Client: The target is a MarR family transcriptional regulator from Sphingomonadaceae.

Target sequence: MLDDAGRRRIGSRRPAAKGAARRAGASGEPVPVLAKTGELAATLRRQVGFQLGRAMGASFQAFSVLVDDKGLRAGHYAVLQVISDHPGISQTQLSLAVGRDKTTLTPLLKEMERGGLIARHDHPTDRRSRLLDLTALGRKKLSILAACAARHERQLDAILGDGERAALLALLNKVADGLTLAGDDGDEATDEA

Starting minibinder sequence: MELMNEKELKELAKYLTKKAIYFYKHEVPYEEVKAFFKKAREKVKDDPRALNVAQLVEYKYER

Consultant: The structures and binding changes discussed here are computational predictions, not experimental observations.

Client: Is binding to the target enhanced by the binder's Y59L substitution?

Consultant: No, predicted binding is greatly diminished. Tyr59, in the binder's third helix, rests against the target's Met56 and Phe60. The leucine mutant has no reliable bound pose, so its contacts cannot be read. Leucine is also hydrophobic, but this methionine and phenylalanine patch may need a broad aromatic ring. The starting design remains the template, meaning the best design so far, on which each new mutant is built.

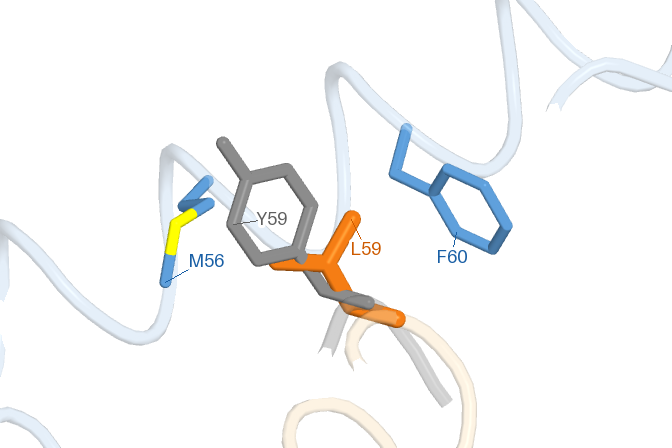
Y59L beside target Met56 and Phe60, with the old side chain in gray, the new one in orange and target residues in blue. Throughout, dashed lines are the polar contacts of just the one model drawn; the text counts only contacts that most of the models share.

Client: I wonder if you could help me understand the effect of Y61L with R63Y on how well the binder recognises the target.

Consultant: Recognition is predicted to suffer badly. In the third helix, binder Leu61 keeps the backbone hydrogen bond to target Arg100 but loses tyrosine's contact with Thr104. At the binder's tip, Arg63 hydrogen-bonds to the backbone of target Val98 and Gly99, whereas Tyr63 lies against target Phe60, Phe63 and Ala74. The binder shifts, and its Tyr30 loses a hydrogen bond to target Asp68. The new packing apparently fails to compensate, though neither substitution can be blamed alone.

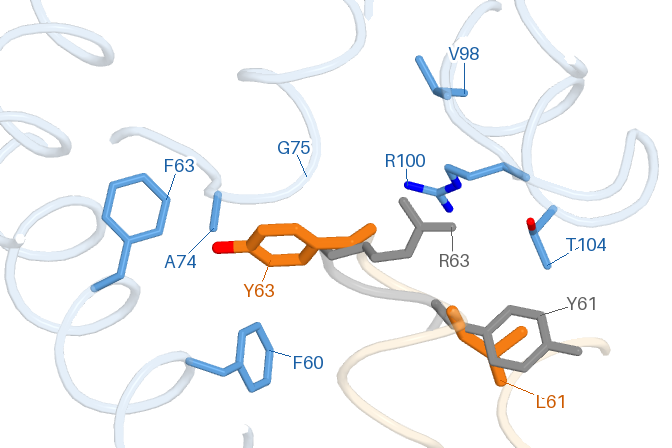
Y61L and R63Y with target Phe60, Phe63, Ala74, Val98, Arg100 and Thr104.

Client: Is binding to the target worse or better with E27D?

Consultant: Neither; it is about unchanged in the predictions. Glu27, in a binder loop, forms salt bridges with target Lys110 and Arg114. The shorter aspartate keeps only the Arg114 bridge, and binder Tyr24 stops leaning on target Arg73 as the pose adjusts. Either acid seems to suit this basic patch. The template keeps Glu27.

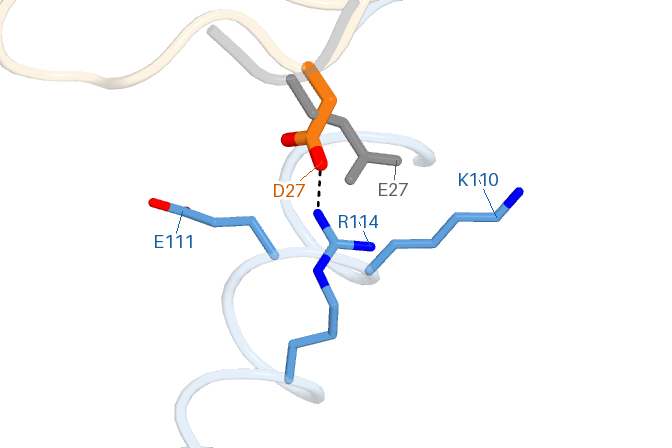
E27D near target Lys110, Glu111 and Arg114.

Client: Following Q55N, how does the binder compare with the template in its binding to the target?

Consultant: It is predicted to bind better. Gln55, in the binder's third helix, sits against target Gly57. Asparagine preserves that contact and, with a shift in pose, adds a hydrogen bond to target Gln61. Glycine lets a neighbouring helix come close, and the shorter amide may be better placed to bond in that narrow space. Q55N enters the template.

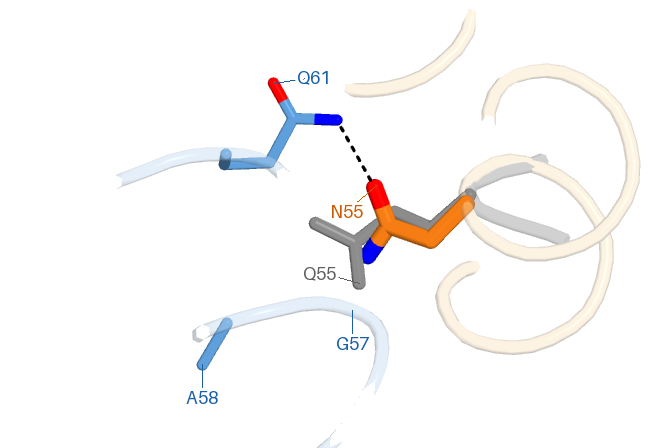
Q55N with target Gly57, Ala58 and Gln61.

Client: Is the E58L mutant a stronger binder than the template?

Consultant: No, it is computed to be much weaker. Glu58, in the binder's third helix, touches target Phe60 and hydrogen-bonds to Gln61. Leucine retains the Phe60 contact, but its side chain cannot make the bond. The binder also moves, costing its Tyr24 a hydrogen bond to target Arg100 and packing against Arg73 and Leu108. Hydrophobic contact alone seems insufficient at this position.

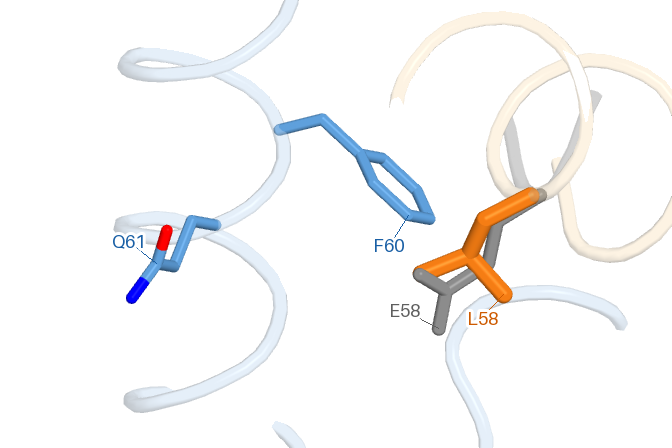
E58L beside target Phe60 and Gln61.

Client: Is binding to the target enhanced in the N52R mutant?

Consultant: No, modelled binding is sharply diminished. Asn52, in the binder's third helix, nestles against target Phe50, Gly53 and Arg54, hydrogen-bonding to the backbone of Phe50 and Arg54. Arginine still touches Phe50 and Gly53 but gives up the bonds and the Arg54 contact. A short amide probably fits this backbone better than a long, positive side chain placed near a target arginine.

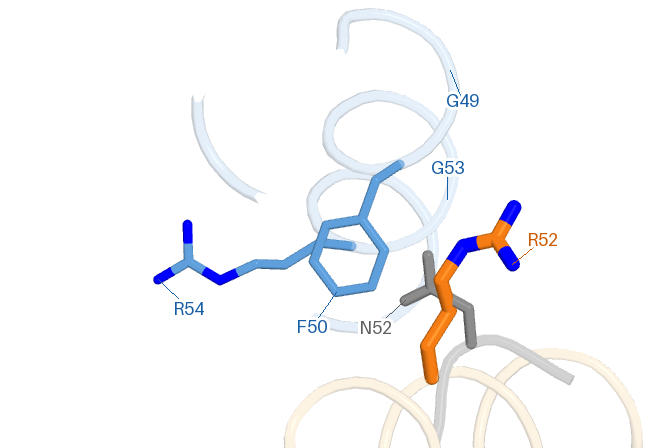
N52R with target Gly49, Phe50, Gly53 and Arg54.

Client: Could you help me understand how Y24N with R63H affects recognition of the target?

Consultant: Predicted recognition improves. Tyr24, in the binder's first helix, hydrogen-bonds to target Arg73 and Arg100 and contacts Thr104, Pro107 and Leu108; the smaller Asn24 touches only Thr104. Binder His63 trades arginine's bonds to the backbone of target Val98 and Gly99 for contact with Phe60 and a bond from its own backbone to Arg100.

In the altered pose, binder Glu62 gains packing against target Arg73 and Ala74 and a hydrogen bond to the Gly75 backbone. Other contacts go, including the salt bridge from binder Glu27 to target Arg114. Better seating of the binder's tail may outweigh the losses, but the substitutions' separate contributions are unknown. Both join Q55N in the template.

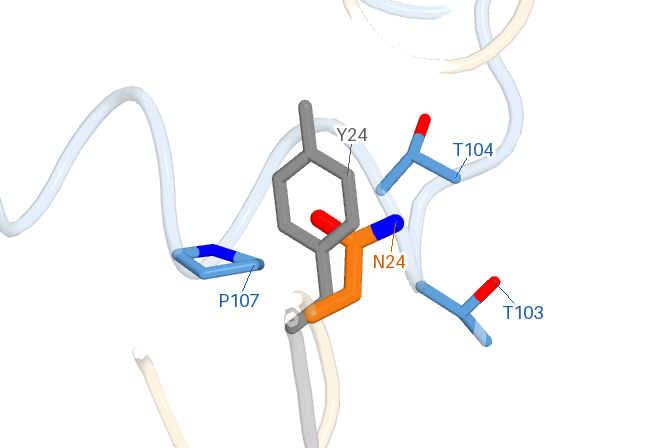
Y24N near target Thr103, Thr104 and Pro107, with the old binder laid onto the new pose.

Client: Is binding worse or better with E62Q?

Consultant: Far worse, according to the prediction. Glu62, at the end of the binder's third helix, fits among target Phe60, Arg73, Ala74 and Gly75, forming a salt bridge with Arg73 and hydrogen bonds to Gly75 and Arg100. Glutamine only grazes this site, and binder Tyr61 loses its backbone bond to target Arg100. Since glutamine is similar in size but neutral, the negative charge is probably what holds this residue in place.

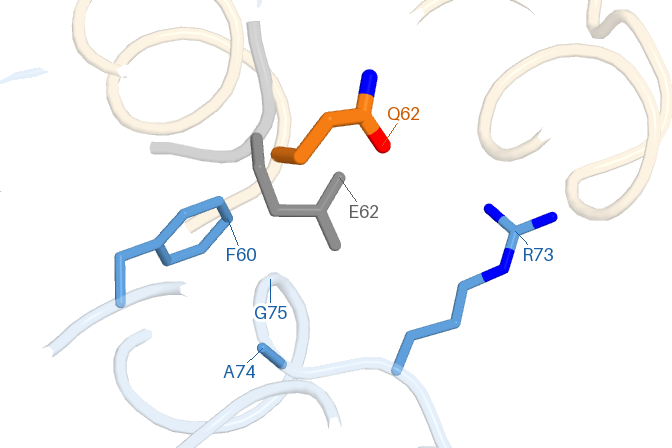
E62Q with target Phe60, Arg73, Ala74 and Gly75.

Client: Following R41Y and R49Y, how does the binder compare with the template?

Consultant: It is expected to bind much worse. In the binder's second helix, Tyr41 touches and hydrogen-bonds to target Gln61, as arginine does. In the third, Tyr49 keeps the contacts with target Leu44 and Phe50 and adds a hydrogen bond to Gln47. The pose changes and the binder loses positive charge, but the contacts themselves do not explain the decline.

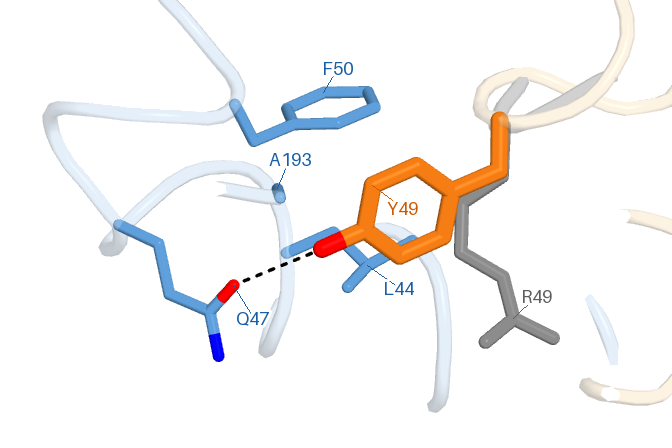
R49Y near target Leu44, Gln47 and Phe50, with the old binder laid onto the new pose.

Client: Is the mutant carrying E2D and H63I a stronger binder than the template?

Consultant: No, it is predicted to be far weaker. Glu2, in the binder's opening loop, has no stable target contact, and aspartate merely brushes target Arg7. Binder Ile63 hardly reaches target Phe60 and lacks the backbone bond that His63 makes to Arg100. The binder settles differently, gaining some packing but losing, among other contacts, the bond from its Asn52 to target Phe50. The change at position 63 looks the likelier cause, although it is not isolated.

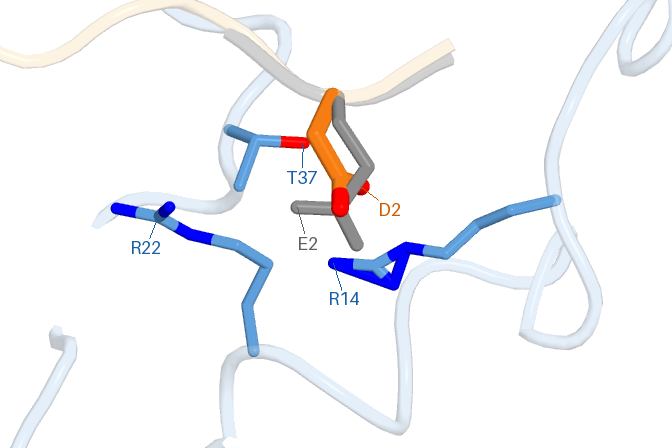
E2D with target Arg14, Arg22 and Thr37, with the old binder laid onto the new pose.

Client: I wonder what N5F together with R49G does to recognition of the target.

Consultant: Recognition suffers in the model. In the binder's opening loop, Asn5 has no steady partner, while Phe5 reaches target Leu40. Binder Arg49 lies along target Leu44 and Phe50, but glycine leaves only a faint touch on Phe50, and the pose shifts. Losing that side chain, and perhaps some helix stability, may cost more than the phenylalanine adds.

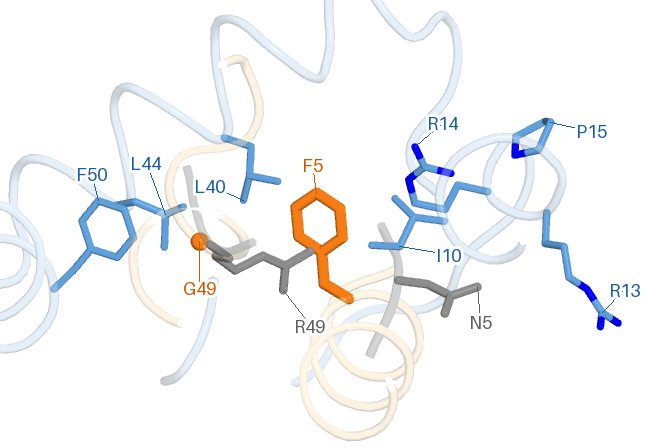
N5F and R49G with target residues including Leu40, Leu44 and Phe50.

Client: Is binding worse or better with Y30E and N52Q?

Consultant: Computed binding is much worse. In the binder's second helix, Glu30 keeps tyrosine's contact with target Arg73 but brings a negative charge close to target Asp68 and Glu111. Binder Gln52 retains the bond to the target's Phe50 backbone but loses contact with Arg54. As the pose moves, binder Glu62 also stops packing against target Ala74 and Gly75. Charge repulsion and an overlong amide could both contribute.

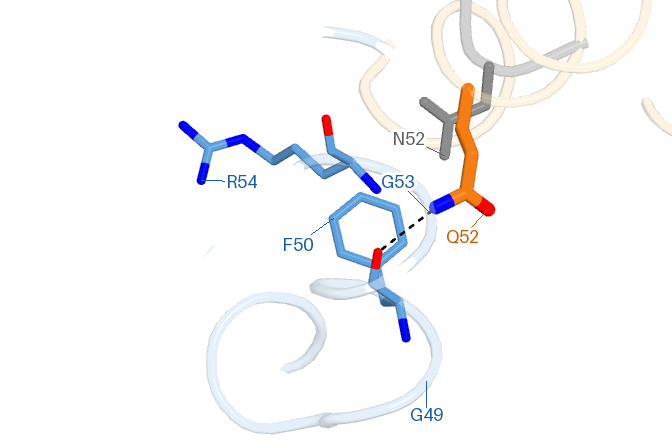
N52Q with target Gly49, Phe50, Gly53 and Arg54.

Client: Following E58N, how does binding compare with the template's?

Consultant: It is predicted to be far worse. Like glutamate, binder Asn58 touches target Phe60 and hydrogen-bonds to Gln61, so those contacts alone do not account for the result. The binder shifts, separating its Arg49 from target Phe50 and its Asn52 from target Arg54. Glutamate's reach, charge or both may matter, which would also fit E58L.

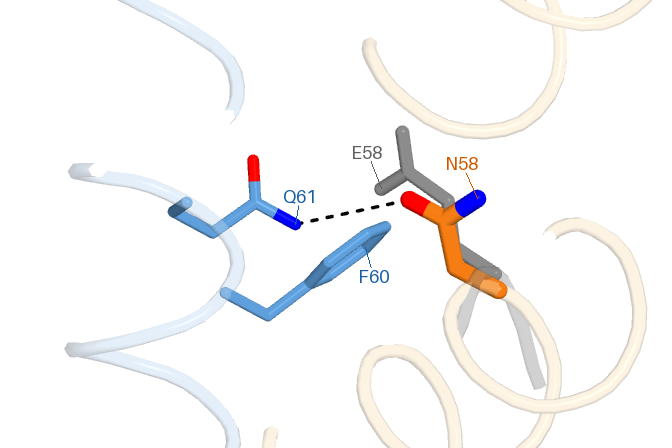
E58N beside target Phe60 and Gln61.

Client: Is the E58K mutant a stronger binder than the template?

Consultant: No, it is modelled as much weaker. No dependable pose emerges to show what replaces binder Glu58's contacts with target Phe60 and Gln61. Lysine is long but reverses the charge and cannot accept a hydrogen bond through its side chain, which suggests that reach alone is not enough.

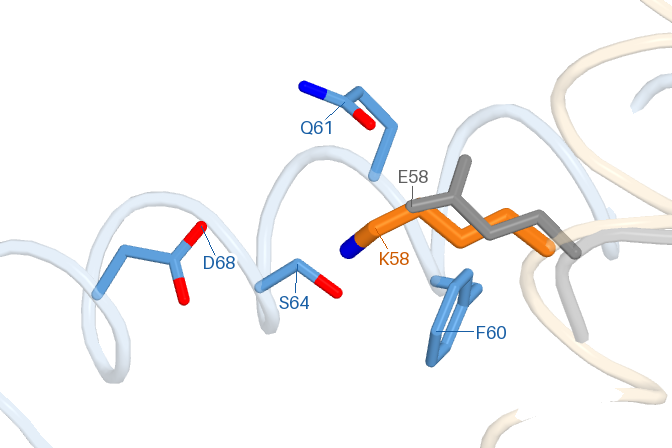
E58K with target Phe60, Gln61, Ser64 and Asp68.

Client: Is binding to the target enhanced by E58R?

Consultant: No, predicted binding falls steeply. The binder's placement is again too uncertain to compare with glutamate's contacts at target Phe60 and Gln61. With leucine, asparagine, lysine and arginine all faring poorly, a reasonable inference is that this position favors an acid.

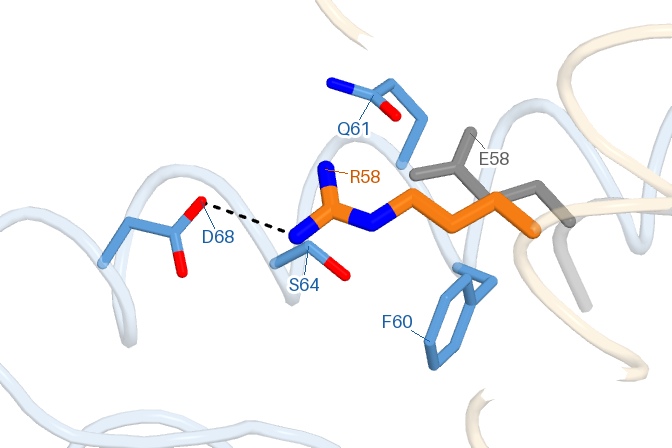
E58R with target Phe60, Gln61, Ser64 and Asp68.

Client: Could you help me understand the effect of E62F with H63F on recognition?

Consultant: Recognition is expected to suffer. Binder Phe62 loses glutamate's salt bridge and surrounding contacts, making just a bond from its backbone to target Arg73. Binder Phe63 preserves histidine's contacts with target Phe60 and Arg100 and also reaches Ser64 and Ala74 in the shifted pose. That added packing may be why the decline is smaller than with E62Q, but the paired substitutions leave this uncertain.

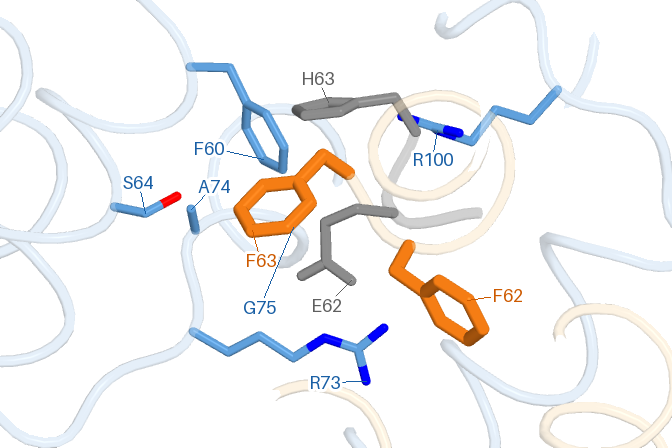
E62F and H63F with target Phe60, Ser64, Arg73, Ala74, Gly75 and Arg100.

Client: Is binding worse or better with Y30P?

Consultant: Much worse, by prediction. Binder Pro30 touches target Arg73 as tyrosine does, so the contacts offer little explanation. The pose does shift; proline may distort the second helix, or tyrosine's large ring may provide support that neither proline nor glutamate can.

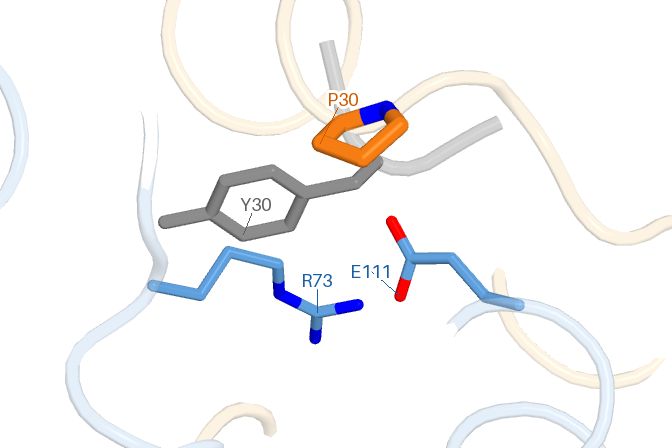
Y30P near target Arg73 and Glu111.

Client: Which design is best overall?

Consultant: The template carrying Y24N, Q55N and R63H. It is predicted to bind better than the starting design, and its interface is modelled with confidence.

Its sequence is: MELMNEKELKELAKYLTKKAIYFNKHEVPYEEVKAFFKKAREKVKDDPRALNVANLVEYKYEH

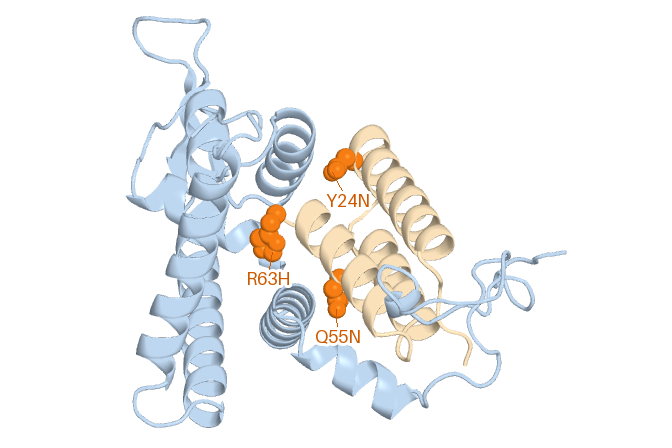
The whole final complex, with the target in pale blue, the binder in pale orange and the side chains changed by Y24N, Q55N and R63H as orange spheres.

Client: What does this target want from a binder?

Consultant: The predictions favor an interface carried by the binder's third helix and tail. They favor short amides at binder positions 52 and 55, bonding to the target's Phe50 backbone and Gln61, and an aromatic Tyr59 over target Met56 and Phe60. Glutamate is preferred at binder position 58, beside target Gln61, and at 62, where it pairs with target Arg73. Binder Asn24 and His63 are favored as a pair, Tyr30 is best retained, and position 27 accepts either acid.

On the binder, they disfavor neutral or positive replacements for Glu58, removing the charge of Glu62, lengthening Asn52, leucine at 59 and proline at 30. An acid at 30 and replacements for Arg41, Arg49 or Tyr61 also look risky, though that evidence comes only from paired substitutions.